# A helical minibinder against an Enterobacterales prophage protein

One tyrosine stood out in the binding site of this target, a prophage protein from Enterobacterales. In the starting model, its ring lay against helix 1 of a 90-residue minibinder, and it also formed hydrogen bonds with the binder's helix 2. All structures and outcomes here came from computed predictions rather than measurements.

Target sequence: MDEREVTFSLSYEQLLQETEELIKKYDLNKTGEHYAHNYIMARDILSFWHRLALKGKRGPADASIYERIEADWERLDALIRNGSSAA

Starting binder: SPFDRRADQLARRFKRLKKRYVELSLRLGLAEEASDVVHRLRTKVSGARGALDLADPGDPAARASAVARIEAHVDELERHVERREEEDRQ

The predicted pose of the binder on its target:
């Protein structure tokens, strides 16, 4: 049996949850001392999640998974733009 | 701010174009390329929006430049849509 690369798995929901939890740990208060850094970090985390979500889908592609990813991207983007508030 | 309003208009245009691009790409069996394009352009637009959000409010040239970057990336997506429409006709 030949050796295969190391693999791992996360469900889409686990990946999304981990991403959201990580973003929420940054202090995104616009008046905070490190706001610019934290804002950039949060946006980079969202971008990386977006890449993984698009690369990780399995089976025949259809519009529904793209719509799901877009809706979740918009929700996370709103968290970043609105700071720590849930609005 | 008028910069925020324009950026919001561009975000809505991006969403419409992305939906059309994905529709065409799936019809043509080009899902892998579509995922790459959507990710790259979303990242570019997001980065330019971040630059707008972080620009000095007293620096209208920097804010206008960020909005122009957003628009350029949305225009790039529109060209991808146009190419897919031509391919779909063939």
């Amino acid at each position: 049996m030949d050796e295969r690369e190391v693999t791992f798995s996360l469900s889409y929901e686990q990946l999304l949850q981990e991403t959201e939890e990580l973003i929420k740990k940054y202090d995104l208060n616009k008046t905070g001392e490190h706001y610019a850094h934290n804002y950039i970090m949060a946006r980079d985390i969202l971008s990386f999640w977006h890449r993984l979500a698009l690369k990780g889908k399995r089976g025949p592609a259809d519009a529904s998974i793209y719509e799901r990813i877009e809706a979740d991207w918009e929700r996370l983007d709103a968290l970043i733009r609105n700071g720590s508030s849930a609005a | 701010s008028p910069f925020d309003r324009r950026a919001d208009q561009l975000a809505r245009r991006f969403k419409r174009l992305k939906k059309r691009y994905v529709e065409l790409s799936l019809r043509l069996g080009l899902a892998e390329e579509a995922s790459d394009v959507v990710h790259r352009l979303r990242t570019k637009v997001s980065g330019a929006r971040g630059a707008l959000d972080l620009a000095d409010p007293g620096d209208p040239a920097a804010r206008a430049s960020a909005v122009a970057r957003i628009e350029a990336h949305v225009d790039e997506l529109e060209r991808h849509v146009e190419r897919r429409e031509e391919e779909d006709r063939q």

That tyrosine was target Tyr66. Binder helix 1 also faced an acidic patch made of target Glu67, Glu70 and Glu74. Helix 2 ran from Tyr66 past target His50 and Ser47 to a far end around target Tyr39 and Arg81. Each trial made one mutation in the template, meaning the best design so far, and was judged against it.

## The acidic patch and the arginines of helix 2

Trial 1 changed binder lysine 19 to arginine and was predicted to be beneficial. On helix 1, the lysine had only grazed target Glu67, whereas arginine lay against it and formed a salt bridge. Its longer reach and broader charged group probably closed the gap. Elsewhere, binder His39 stopped packing against target His50, and binder Asp53 lost its salt bridge to target Arg81. The Arg19 design became the template.

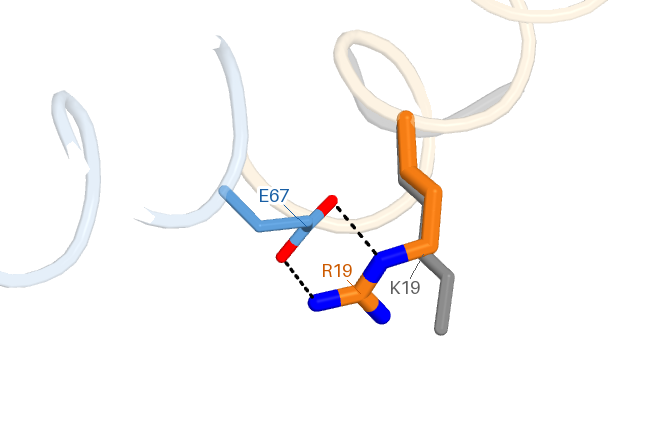
Binder lysine 19 to arginine, with the old side chain in gray, the new one in orange and target Glu67 in blue. Only one of the repeated predictions is pictured each time, with dashes for its possible hydrogen bonds; the text follows the consensus of the predictions, so the two can differ.

In trial 2, binder arginine 49 to glutamate scored far below the template. This helix 2 arginine had rested against target Arg81 despite their like charges, so an acid might seem the natural partner. Yet the variant could not be placed reliably on the target, leaving no new contacts to explain the result.

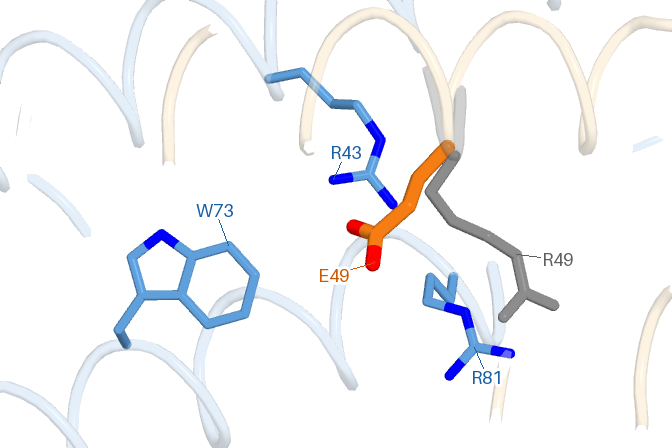
Binder arginine 49 to glutamate, laid onto the template's pose, with target Arg43, Trp73 and Arg81.

Binder arginine 42 to methionine, in trial 3, was predicted to weaken binding. From helix 2, the arginine had packed against target His50 and Trp73 and paired with Glu70. Methionine kept the packing but could not make the salt bridge, and binder Arg19 switched its own bridge from target Glu67 to Glu70. The position appeared to need charge as well as a long side chain.

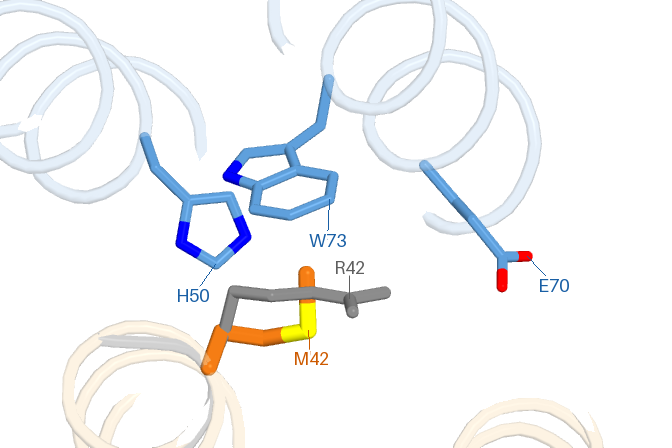
Binder arginine 42 to methionine, beside target His50, Glu70 and Trp73.

Trial 4, binder arginine 49 to tyrosine, was predicted to be strongly deleterious. An aromatic ring can stack on an arginine, but the old contact with target Arg81 gave way to a model with no dependable binding pose. Together with the glutamate result, this suggested that binder Arg49 contributed something that a simple reading of charges missed.

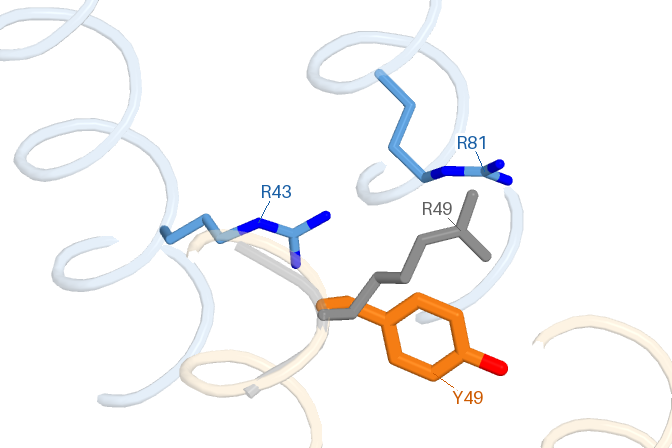
Binder arginine 49 to tyrosine, superimposed on the template's pose, with target Arg43 and Arg81.

## Packing toward either end of helix 2

Trial 5 shortened binder leucine 54 to valine, and the design scored far below the template. At the far end of helix 2, leucine had spread across target Tyr35, Ala36, Tyr39 and Ile40. Valine reached only Ala36 and Tyr39. Both side chains are hydrophobic, so the likely cost was poorer coverage of this nonpolar patch.

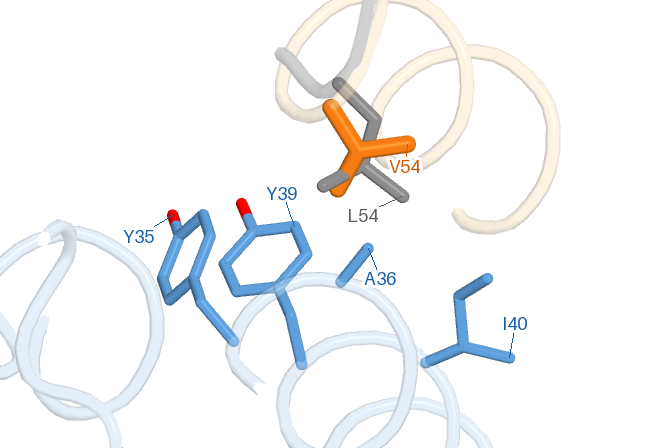
Binder leucine 54 to valine, among target Tyr35, Ala36, Tyr39 and Ile40.

Changing binder serine 35 to phenylalanine in trial 6 was predicted to weaken binding greatly. Early in helix 2, the serine had fitted against target Leu54 and made a hydrogen bond to target Tyr66. The variant's placement was uncertain, but a large ring with no hydroxyl would plausibly crowd this spot as well as remove the bond.

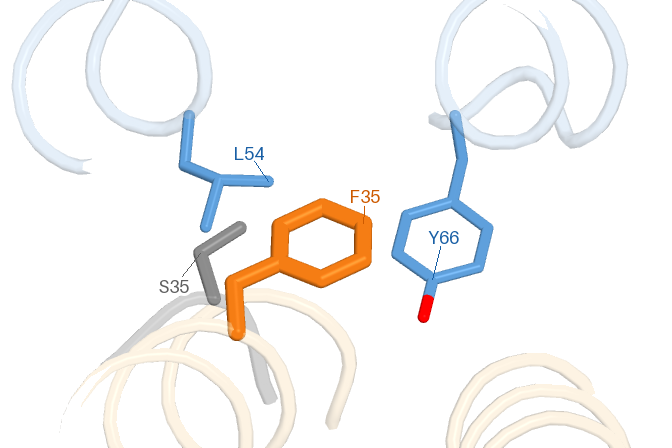
Binder serine 35 to phenylalanine, near target Leu54 and Tyr66.

Trial 7 took binder valine 38 to methionine, a mutation predicted to be neutral. About a turn further along helix 2, valine had made only glancing contact with target His50 and Leu54. Methionine reached target Tyr66, although the cost of ordering its flexible chain may have offset that gain. The template kept valine.

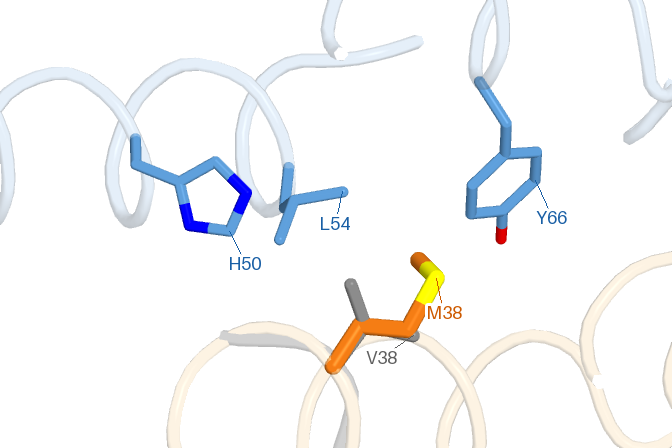
Binder valine 38 to methionine, with target His50, Leu54 and Tyr66.

## The salt bridges of both helices

In trial 8, binder lysine 15 to isoleucine was predicted to be deleterious. This helix 1 lysine had lain along target Glu70 and Glu74, forming a salt bridge with the latter. Isoleucine touched only Glu70, and binder Leu26 drew away from target Tyr66. A short hydrocarbon seemed a poor substitute for a positive charge on so acidic a surface.

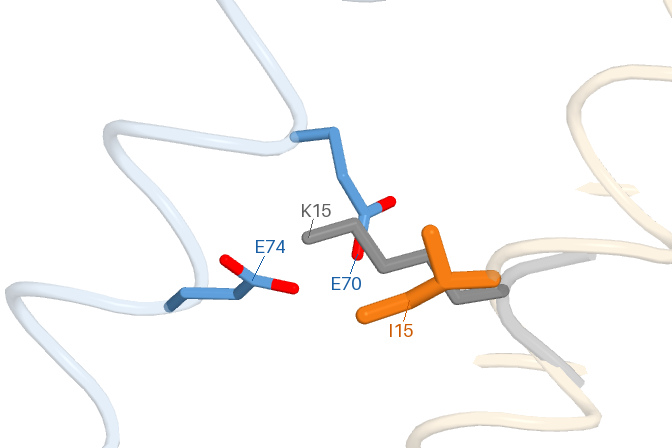
Binder lysine 15 to isoleucine, facing target Glu70 and Glu74.

With binder arginine 42 changed to phenylalanine, trial 9 scored far below the template. The ring packed against target His50, Glu70 and Trp73, but the salt bridge to Glu70 was gone. Binder Lys15 and Lys18 lost their packing against target Glu74 and Glu70, respectively, and binder Asp53 lost its bridge to target Arg43. As with methionine, the missing charge probably mattered, and the rigid ring may have added to the cost by disturbing other contacts.

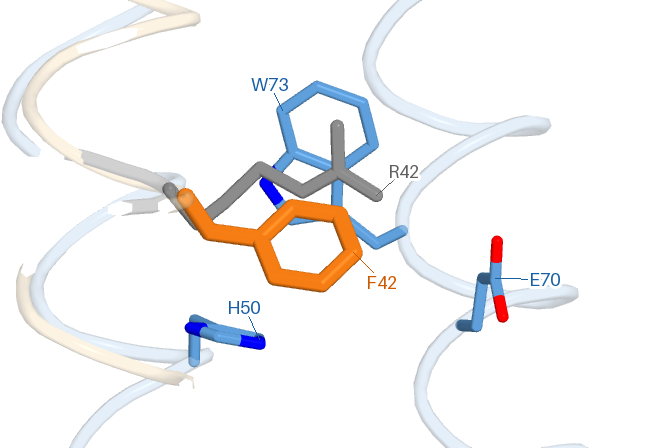
Binder arginine 42 to phenylalanine, beside target His50, Glu70 and Trp73.

Trial 10 lengthened binder aspartate 53 to glutamate and was predicted to weaken binding. Late in helix 2, aspartate had made a hydrogen bond to target Tyr39 and a salt bridge to target Arg43. Glutamate still leaned on Tyr39 but bonded instead to target Tyr35 and Lys30. The charge was unchanged, so the extra methylene apparently steered it toward less useful partners.

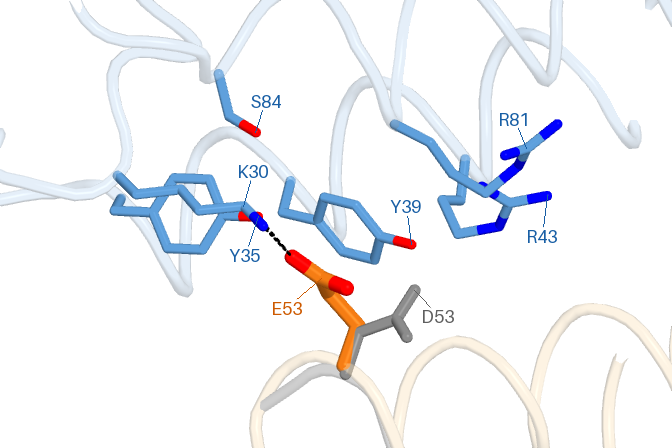
Binder aspartate 53 to glutamate, with target residues including Lys30, Tyr35, Tyr39 and Arg43.

Binder arginine 19 to isoleucine, in trial 11, was predicted to be highly deleterious. The packing and salt bridge with target Glu67 disappeared, and isoleucine found no lasting partner. Binder Leu26 also left target Tyr66 and binder Asp53 lost its bridge to target Arg43, although a backbone hydrogen bond appeared between binder Ser46 and Arg43. Taken with the original lysine, this suggested that position 19 needed both positive charge and reach.

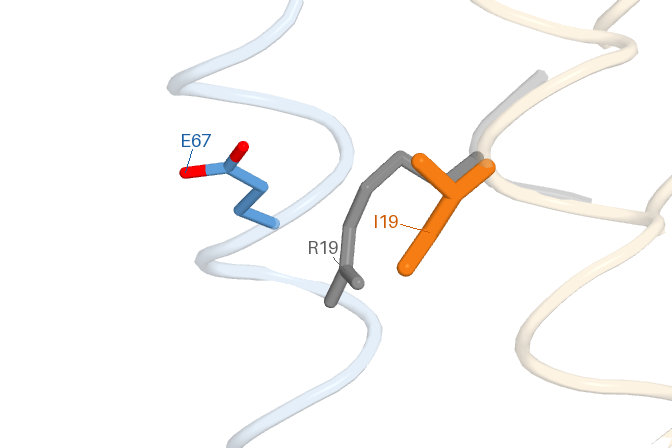
Binder arginine 19 to isoleucine, opposite target Glu67.

## The surface around target His50 and Tyr66

Trial 12, binder valine 38 to serine, scored about level with the template. Valine had brushed target His50 and Leu54, and serine brushed only His50. Binder His39 regained its packing against His50, while binder Lys18 lost a salt bridge to target Glu67. The valine seemed to contribute little to the interface, but with no gain from serine it stayed in the template.

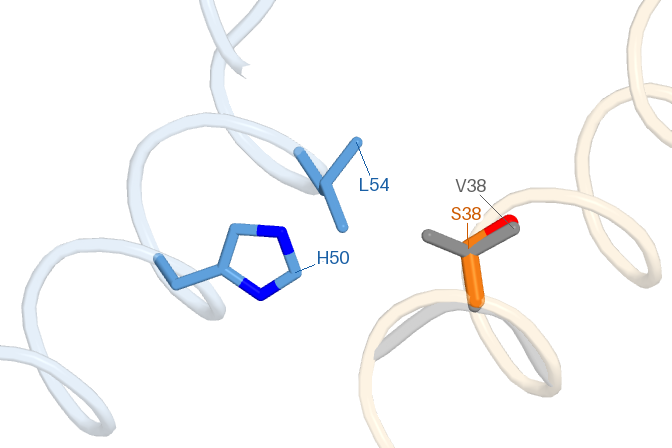
Binder valine 38 to serine, near target His50 and Leu54.

In trial 13, binder leucine 26 to lysine was predicted to weaken binding severely. Leucine had extended from helix 1 over target Ala61, Asp62, Ala63 and Tyr66, where a loop led into a helix. With lysine, no trustworthy arrangement of the complex emerged. Despite the nearby aspartate, this largely nonpolar surface probably could not accommodate a charge.

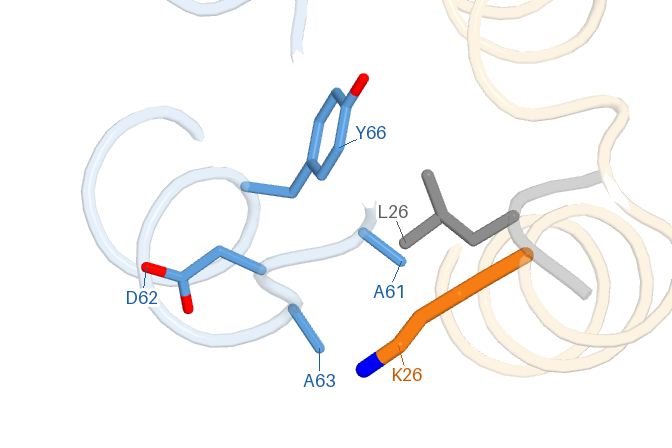
Binder leucine 26 to lysine, with target Ala61, Asp62, Ala63 and Tyr66.

Trial 14 changed binder histidine 39 to tryptophan and scored above the template. From helix 2, histidine had made a hydrogen bond to target His50 and rested on Arg51. Tryptophan packed against both and formed hydrogen bonds with target Ser47, including its backbone. The indole offers a broad face together with an NH donor, which likely suited this partly polar surface. Trp39 joined Arg19 in the template.

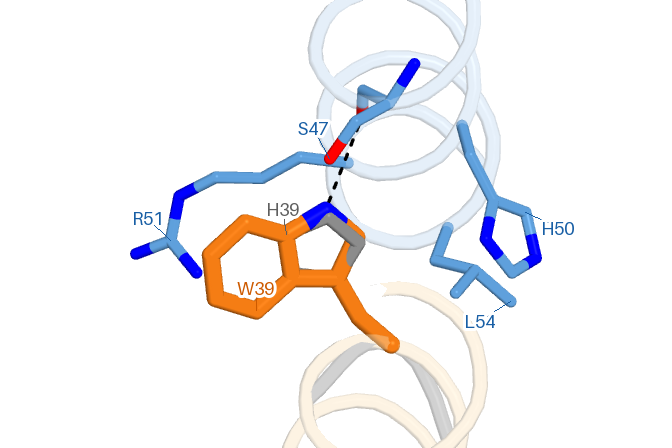
Binder histidine 39 to tryptophan, beside target Ser47, His50, Arg51 and Leu54.

Trimming binder lysine 18 to alanine in trial 15 was predicted to be deleterious. The helix 1 lysine had formed salt bridges with target Glu67 and Glu70 and lain against the latter, whereas alanine held no consistent contact. Binder Arg19 gained packing against Glu67, but this apparently did not make up for the lost charge pairs.

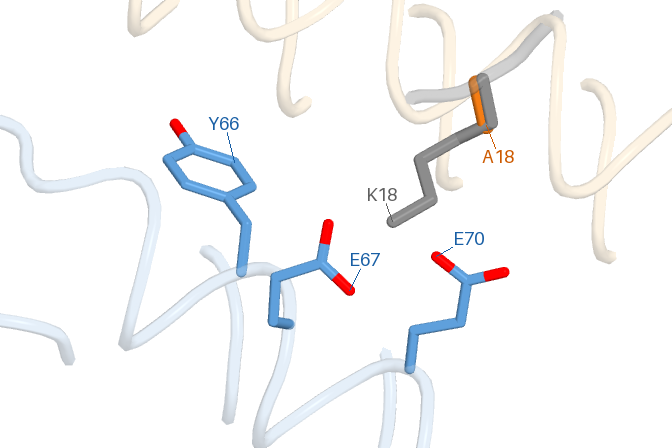
Binder lysine 18 to alanine, facing target Tyr66, Glu67 and Glu70.

In trial 16, binder valine 38 to isoleucine was predicted to strengthen binding. Where valine had skimmed target His50 and Leu54, isoleucine packed against target Tyr66, though binder Lys18 lost its bridge to target Glu67. Methionine had also reached Tyr66 without benefit, so isoleucine's stiffer, branched shape may have mattered. That comparison was imperfect, because methionine had been tested without binder Trp39. Ile38 was carried into the template.

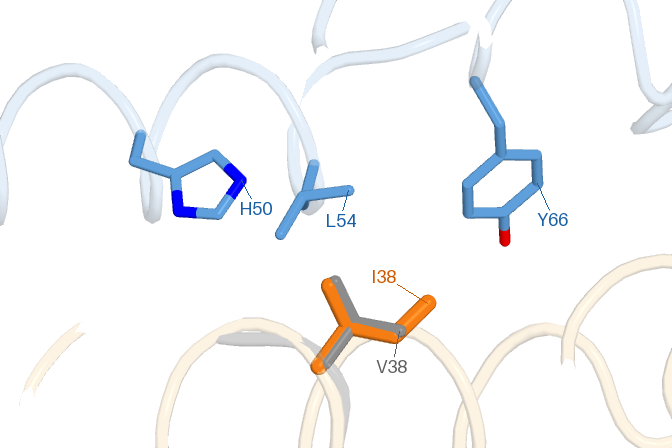
Binder valine 38 to isoleucine, with target His50, Leu54 and Tyr66.

Trial 17, binder valine 22 to leucine, scored far below the template. Either side chain met target Tyr66 from helix 1. With leucine, however, Tyr66 lost its hydrogen bond to the backbone of binder Ala31 and its packing with binder Ile38, while binder Lys15 no longer lay against target Glu70. The larger residue probably upset the close fit around the tyrosine, and valine was retained.

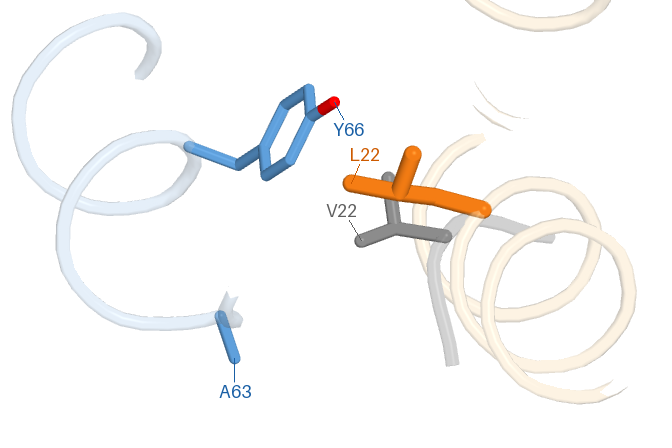
Binder valine 22 to leucine, near target Ala63 and Tyr66.

## The interface as a whole

The best design came from trial 16 and combined lysine 19 to arginine, histidine 39 to tryptophan and valine 38 to isoleucine. It scored far above the starting binder, and its interface was predicted with confidence.

Final binder: SPFDRRADQLARRFKRLKRRYVELSLRLGLAEEASDVIWRLRTKVSGARGALDLADPGDPAARASAVARIEAHVDELERHVERREEEDRQ

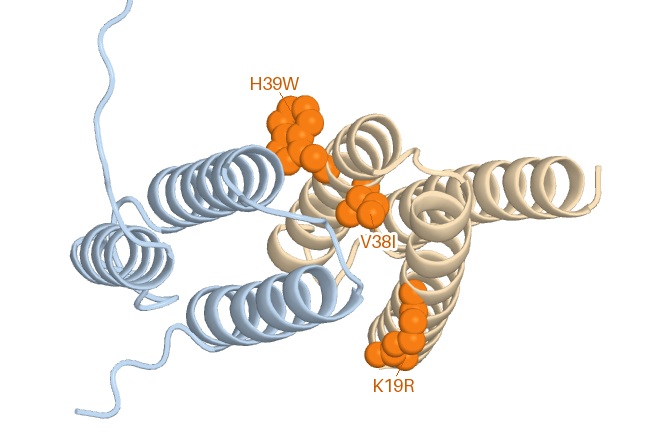
The final complex, with the target in pale blue, the binder in pale orange and the mutated binder side chains Arg19, Ile38 and Trp39 as orange spheres.

Opposite the target's acidic patch, the predictions favored long, positive side chains. Binder Lys15 paired with target Glu74, binder Arg19 with target Glu67, and binder Lys18 and Arg42 with target Glu70. Every uncharged replacement tried at these positions scored below its template.

Around target Tyr66, they favored a closely sized surround of binder Val22, Ser35 and Ile38, with nonpolar Leu26 covering the adjoining target loop. Further along helix 2, they preferred a large aromatic hydrogen-bond donor at binder position 39, against target Ser47, His50 and Arg51. At the far end, they favored a short acid at binder position 53 and the full reach of leucine at 54.

The changes to avoid, by these predictions, were removing the positive charges, adding bulk at binder position 22 or 35, placing lysine at 26, lengthening 53 and shortening 54. Binder Arg49 was also best left alone, even beside the like charge of target Arg81.